Biochemist: A tryptophan sits on a strand of our target, a PLAT domain-containing protein from Micrococcales, with leucines on either side.

The target sequence is: MVDITSISVTIQTRRTSGAGTDGDVYLGFCGREFYLDSDADDYESGSAREYVLGDGGNTHNAGRNDPRTPQLQVEDADGLPAYIRFEPTGRDDNWALQRATVRVNGDLFPMWDSLELFDQRVGLWLGTRSGLVAHLPKHQDGKVTQADVAR

The starting minibinder is: MEDLEELFERYYEVLRKLLRRIGIYDDEKIKRIVKRIFEEAKNSKDPELFLSAVIQVLMPAAAFVEILRR

Predicted complex (target, then binder):
């Protein structure tokens, strides 16, 4: 078992009118949820923010937002979903997620990433009318899968 | 606002990539599936939000199929 010392979450909000939110955003990882909130203007249209959990943590309420208390193991990520969950301020609050990337212990891989599914013209709209959760597929290394090498 | 043809042109590649990750590789089958998704989006109150809902369902399905193939 390998202890998780830090989790890095990078979240990009699409650059388009109405994409931002004042709602709450959570990372689900290893069967636990982490609140991704900081002193910055989180989740404004076109923003890109890095949230660190654990060692070097930069979120509000860091002590309750720590993968070390209780201690998570790297192996705990296997077989459990990784996801971004959005809590809107109301029915008309929609947030367009452009990309989310999760890394553990400073390692480049494995990573959990929304990947190249979305380009600059497409984001995932989260909200009460479209759904509140974006699952993040795991990538063991930089290898291209058969689906990614489409003709 | 944005017409539906432009919207569907933007979302086609995302849906195609997700269907391929689920294990559907035949381009003609993909085109038929995506066409049906677009027809349902046309009938929804907000086509773009409908397409986002479909993507949110396909993303975990693709992850599950990936686990089964490992």

How do they meet?

Structural biologist: That tryptophan, W125, faces the binder's helix 3, while helix 1 lies against the target's E116, L117, R121 and V122. Every structure and outcome here is computed, with effects judged by a prediction model's interface score and nothing measured in a lab. Swaps are always in the binder, and residues numbered above 70 are always the target's.

Biochemist: Take F to K at position 8, Y to W at position 11, K to E at position 45 and S to N at position 52.

Structural biologist: F8 and K45 have no steady target contact. Y11 rests on V122 and hydrogen bonds to the G123 backbone, while S52 lies against W125 and bonds to its backbone. This design ranks far lower, and the model cannot place it reliably. Asparagine may crowd W125, but no swap can be singled out.

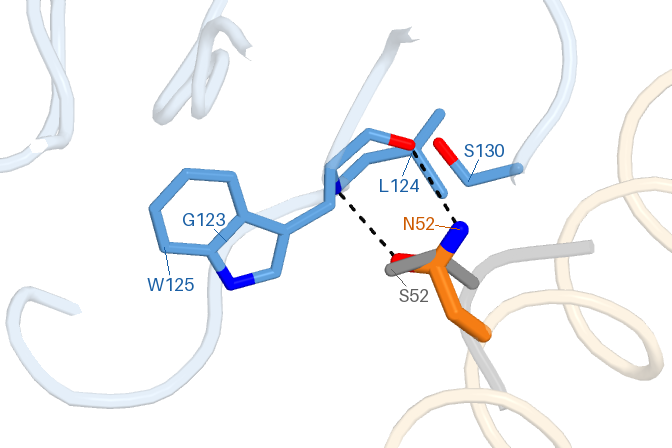
S to N at position 52 near target G123, L124, W125 and S130, with the old side chain gray, the new one orange and the target blue. Each close-up shows one of several predicted models, with close polar atoms joined by dashes; only those that persist from model to model count as bonds in the text.

Biochemist: What about A to S at position 63?

Structural biologist: A63, in helix 3, makes no consistent contact. Predicted affinity is lower with serine, which just grazes H135 and P137. Its weaker preference for helices could contribute.

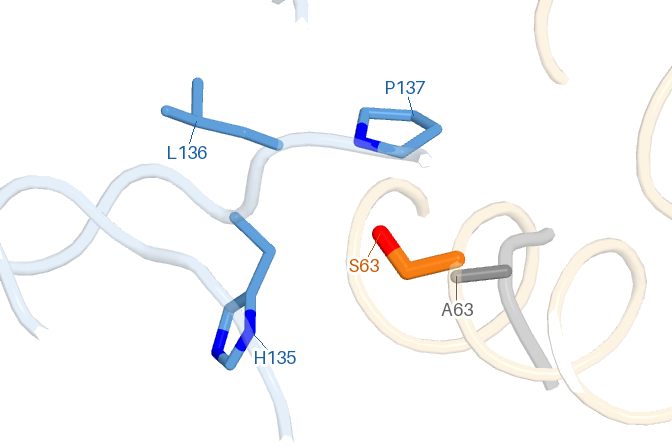
A to S at position 63, with target H135, L136 and P137.

Biochemist: And R to V at position 21?

Structural biologist: R21 reaches from helix 1 to form salt bridges with E116 and D148. The modelled interaction gets weaker. Valine touches A147 instead, and the cost may come from the lost charge pairs or from putting a branched residue in a helix.

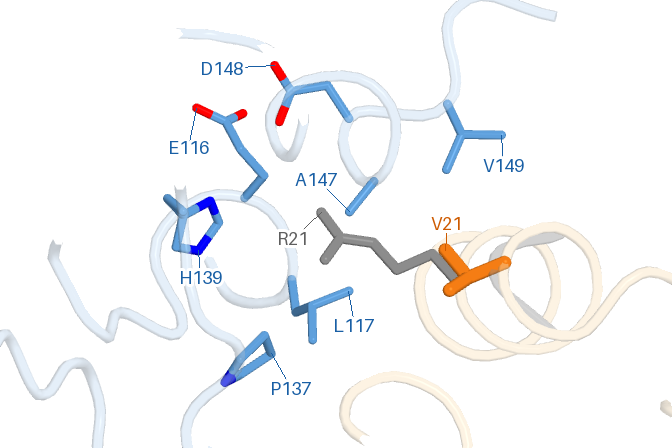
R to V at position 21, with target residues including E116, A147 and D148.

Biochemist: Suppose we combine Y to W at position 11, I to V at position 55, P to A at position 60 and R to Q at position 70.

Structural biologist: Y11 has its V122 and G123 contacts, I55 leans on F118 and L124, P60 meets H135, and R70 is free. The design outperforms the start in silico and becomes the parent sequence. W11 keeps V122 without the hydrogen bond, V55 keeps L124, A60 keeps H135 and Q70 stays free. Elsewhere, I67 gains G79 and L80, and Q56 bonds to the V133 backbone, though E48 loses its salt bridge to target R14 and its hydrogen bond to W125. Removing proline may let helix 3 settle, but the swaps share the credit.

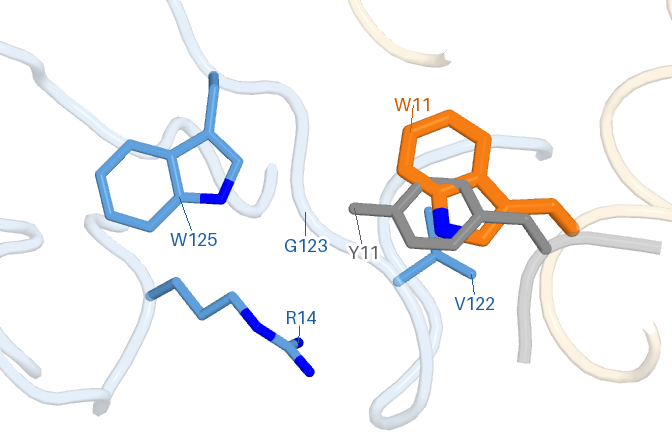
Y to W at position 11, with target R14, V122, G123 and W125.

Biochemist: How about R to E at position 10, K to W at position 17, L to N at position 49 and S to W at position 52?

Structural biologist: R10 lies along R121 and bonds to its backbone, despite the like charge of target R14 nearby. K17 touches E116, L49 covers W125, R129 and S130, and S52 holds W125. The result is far inferior by the score. The binder docks differently and none of the new residues keeps a steady contact, plausibly because both contacting helices are disturbed at once.

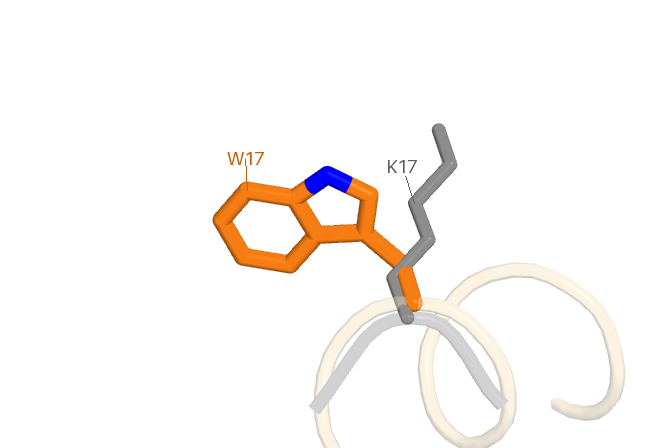
K to W at position 17, with the old binder overlaid and no target residue near enough to draw.

Biochemist: Consider R to V at position 10, E to G at position 48 and Q to R at position 56.

Structural biologist: R10 holds R121 and E48 rests on W125. Q56 nestles against L124, L126 and G131, hydrogen bonding to the surrounding backbone. Predicted affinity is much lower, and no dependable placement emerges. Arginine may fit poorly among those leucines, though the other swaps also remove contacting side chains.

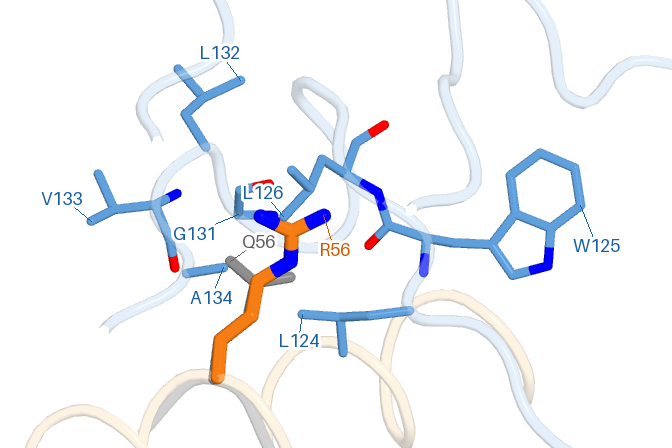
Q to R at position 56, overlaid on the earlier pose near target L124, L126 and G131.

Biochemist: What does W to M at position 11 do?

Structural biologist: W11 sits on V122. With methionine, the modelled interaction gets much weaker. M11 still reaches V122, but binder V14 loses that contact and R10 loses its bond to R121. A broad ring probably braces this part of helix 1 in a way a flexible chain cannot.

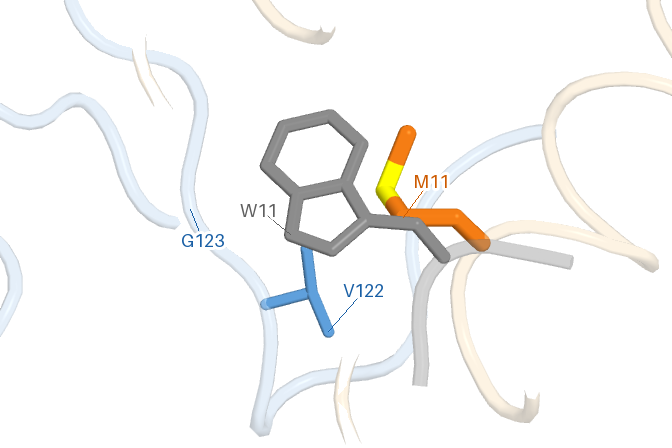
W to M at position 11, with target V122 and G123.

Biochemist: And A to S at position 53?

Structural biologist: A53 lies against S130, in a target loop. The design ranks about level with the parent sequence, which stays. Serine keeps the contact, although L49 slips off R129, so there seems to be room for a hydroxyl but no reward.

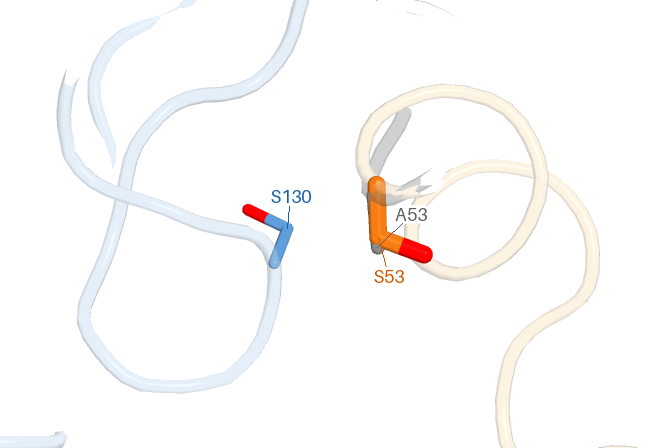
A to S at position 53, beside target S130.

Biochemist: What about S to Q at position 52?

Structural biologist: S52 is tucked against W125, bonded to its backbone. This swap alone underperforms badly in silico, leaving no trustworthy pose. Glutamine is polar too, but likely too long for the gap between helix and strand, which would also fit the designs carrying asparagine or tryptophan here.

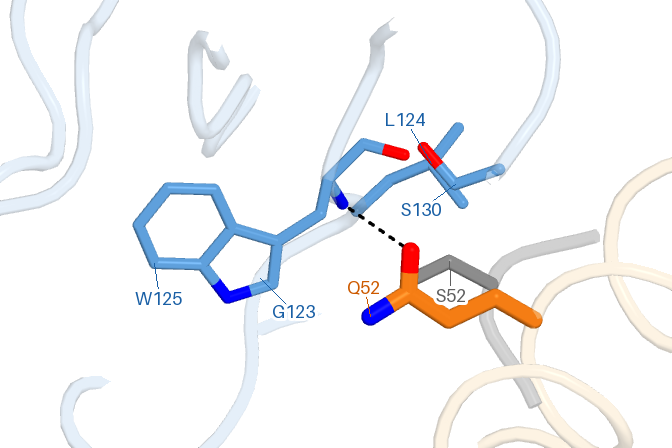
S to Q at position 52, with target G123, L124, W125 and S130.

Biochemist: Take Q to I at position 56, A to L at position 61 and A to S at position 63.

Structural biologist: Q56 sits by L124, L126 and G131, bonding to the backbone of W125, S130, L132 and V133. A61 has no partner, and A63 now touches H135. This design ranks higher and takes over as the parent sequence. I56 trades the hydrogen bonds for packing against L124, L126, S130 and G131. L61 makes no steady contact, S63 stays on H135, and binder V14 leaves V122. Nonpolar packing between the leucines is a plausible gain, though it is not isolated. S63 was unfavorable alone in the starting design, so it may simply be carried along.

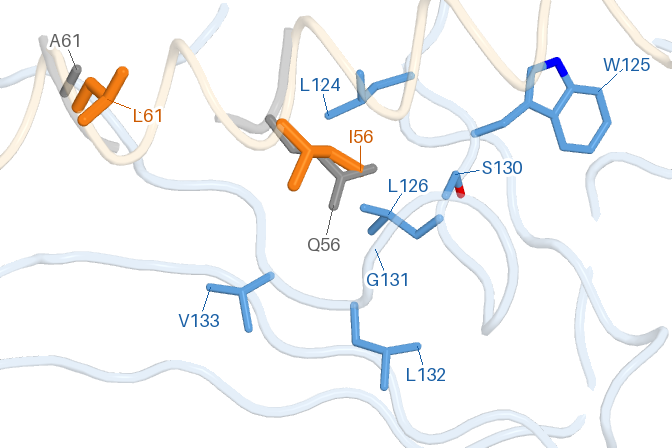
Q to I at position 56 and A to L at position 61, with target residues including L124, L126, S130 and G131.

Biochemist: What happens with E to W at position 48?

Structural biologist: E48 packs against W125. Predicted affinity is far lower, and the model finds no convincing arrangement. Pairing tryptophans might sound attractive, but the added bulk probably obstructs the approach to the strand.

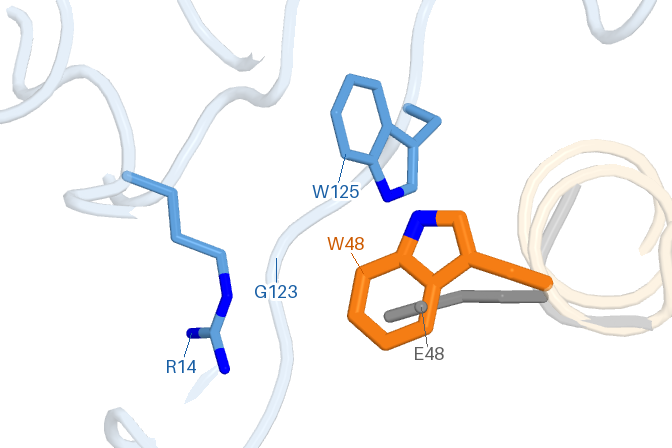
E to W at position 48, overlaid on the earlier pose near target R14, G123 and W125.

Biochemist: And W to R at position 11?

Structural biologist: W11 still covers V122. The arginine design is greatly inferior by the score and cannot be placed with confidence. A charge is likely a poor partner for valine, and like methionine, arginine lacks an aromatic ring.

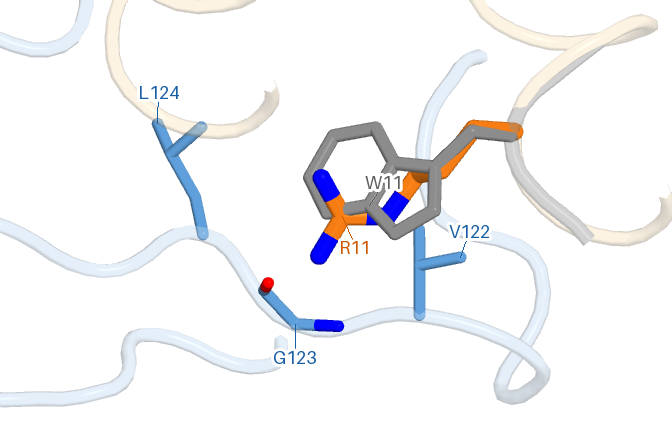
W to R at position 11, overlaid on the earlier pose near target V122, G123 and L124.

Biochemist: Consider E to K at position 9, R to E at position 16, I to T at position 56 and M to L at position 59.

Structural biologist: E9 only brushes R121, and R16 is free. I56 occupies the leucine patch, while M59 touches L117, F118 and A134. The design ranks much lower. K9 and E16 have no steady partners, T56 bonds to the S130 backbone but packs only against L124, and L59 shifts to P137. R21 also loses E116, and L49 loses S130. Thinner nonpolar packing may be responsible, but the charge reversals could matter too.

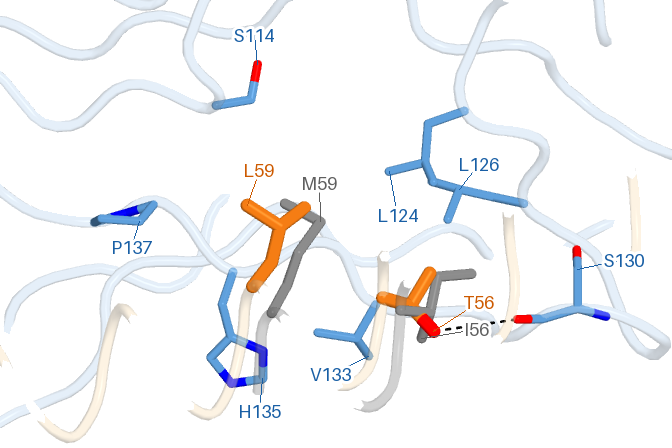
I to T at position 56 and M to L at position 59, with target residues including L124, L126, S130 and P137.

Biochemist: How about D to T at position 3?

Structural biologist: D3 lies in a loop near the binder's N terminus, without steady target contact. The modelled interaction gets stronger, making this the parent sequence. T3 has no partner either, though binder V14 returns to V122. Any effect seems indirect, and the contacts do not really explain it.

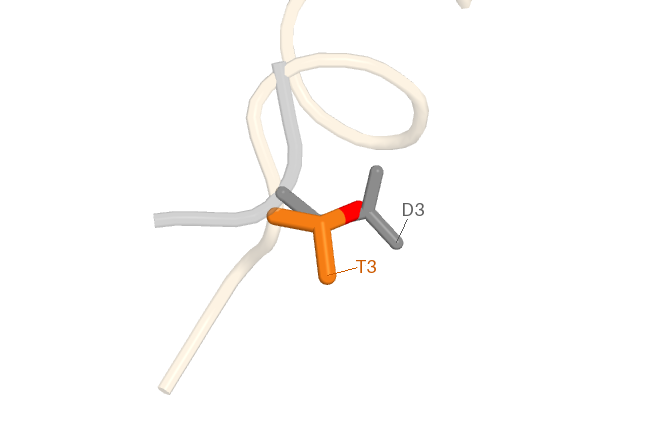
D to T at position 3, with no target residue near enough to draw.

Biochemist: Take R to K at position 10, Y to L at position 25, E to G at position 48 and E to V at position 66.

Structural biologist: R10 holds R121, Y25 is off the interface, E48 meets W125 and E66 touches K138. In silico, this underperforms by a wide margin. The binder adopts another pose, with V66 against target R32 and P70 and the other new residues making no steady contact. Losing the R121 and W125 contacts together may release it from the site.

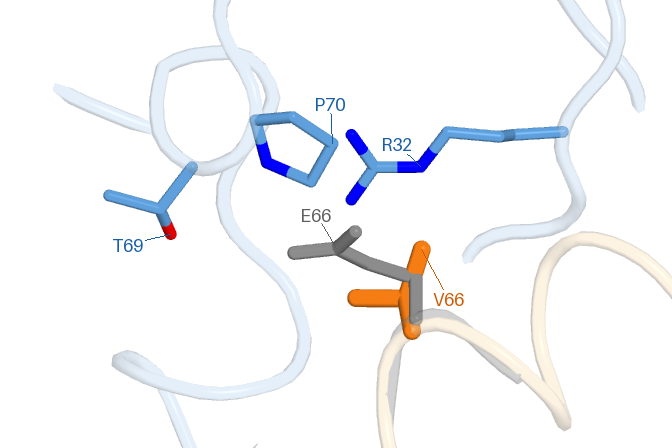
E to V at position 66, with the old binder overlaid, near target R32, T69 and P70.

Biochemist: What about A to G at position 53?

Structural biologist: A53 rests on S130. Predicted affinity is essentially unchanged, so alanine stays. Glycine hardly reaches S130, while Q70 gains a bond to the G79 backbone. The methyl group appears to contribute little.

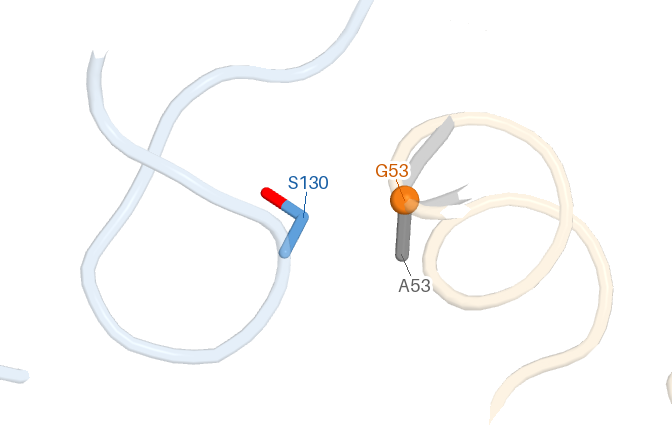
A to G at position 53, beside target S130.

Biochemist: And R to A at position 21, E to G at position 28 and A to G at position 53?

Structural biologist: R21 pairs with E116 and hydrogen bonds to H139, E28 in helix 2 has no partner, and A53 meets S130. The design is comparable by the score and is not kept. A21 skims A147, G53 skims S130, G28 stays free and K17 loses E116. The salt bridge thus looks dispensable here, so the earlier cost may reflect valine itself or the different parent sequence.

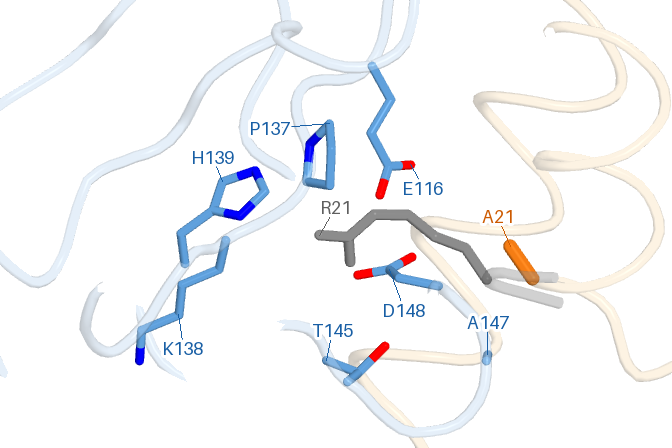
R to A at position 21, with target residues including E116, H139 and A147.

Biochemist: Suppose we make E to D at position 48, A to G at position 53 and R to N at position 69.

Structural biologist: E48 lies on W125, A53 on S130, and R69 is free. This ranks lower. D48 and G53 scarcely reach their partners, and N69 has none. Helix 3 gains contacts with F118, K138 and G79, while helix 1 loses some with V122 and E116. Since G53 is neutral alone, I suspect aspartate is too short to cover W125, though N69 is not cleared.

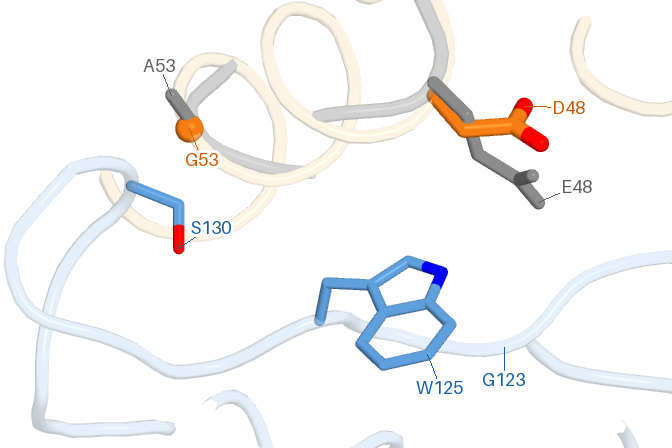
E to D at position 48 and A to G at position 53, with target G123, W125 and S130.

Biochemist: What does K to R at position 45 do?

Structural biologist: K45 sits in a binder loop without steady target contact. The modelled interaction holds about even, and lysine is retained. R45 has no partner either, though binder V14 picks up F118. Exchanging like charges away from the interface probably matters little.

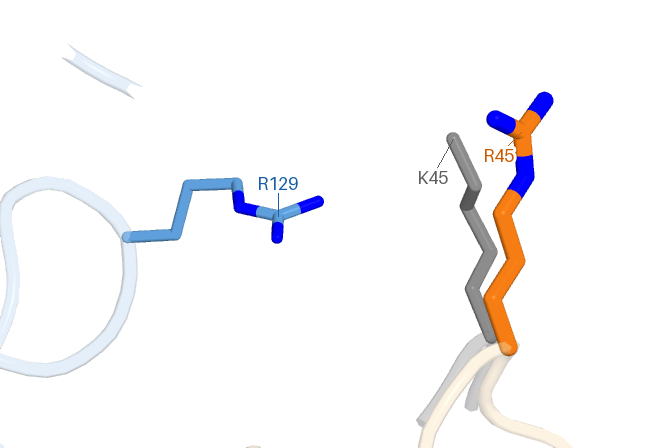
K to R at position 45, near target R129.

Biochemist: Which design comes out best overall?

Structural biologist: The one carrying T3, W11, V55, I56, A60, L61, S63 and Q70. It ranks far higher than the start, with a confidently predicted interface.

Its sequence is: METLEELFERWYEVLRKLLRRIGIYDDEKIKRIVKRIFEEAKNSKDPELFLSAVVIVLMALASFVEILRQ

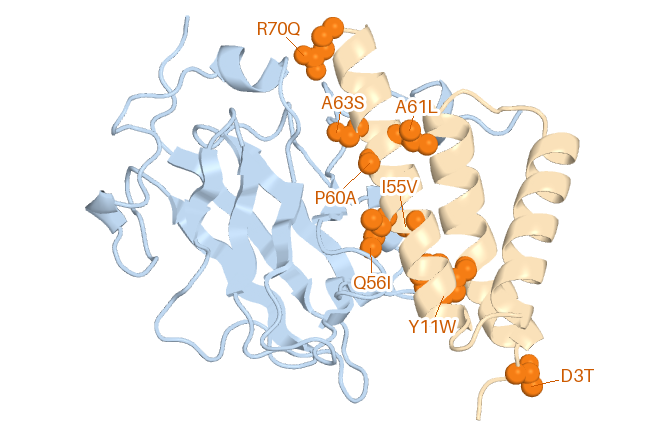
The final complex, with the target pale blue, the binder pale orange and side chains that differ from the start as orange spheres.

Biochemist: So what does this target want from a binder?

Structural biologist: The predictions favor a close fit along the stretch from R121 to L126. On helix 1, that means an aromatic ring at position 11 over V122, probably helped by R10 against R121. On helix 3, they favor a small serine at 52 bonding to the W125 backbone, glutamate at 48 lying against W125, and apparently isoleucine at 56 between L124 and L126. V55, A60 and I67 extend the nonpolar contact to L124, H135 and L80, though none is tested alone.

Position 53 accepts alanine, serine or glycine, and the salt bridge at 21 seems optional, although valine there is unfavorable. The clearest things to avoid, by these predictions, are methionine or arginine at 11, a longer side chain at 52 and a bulky ring at 48.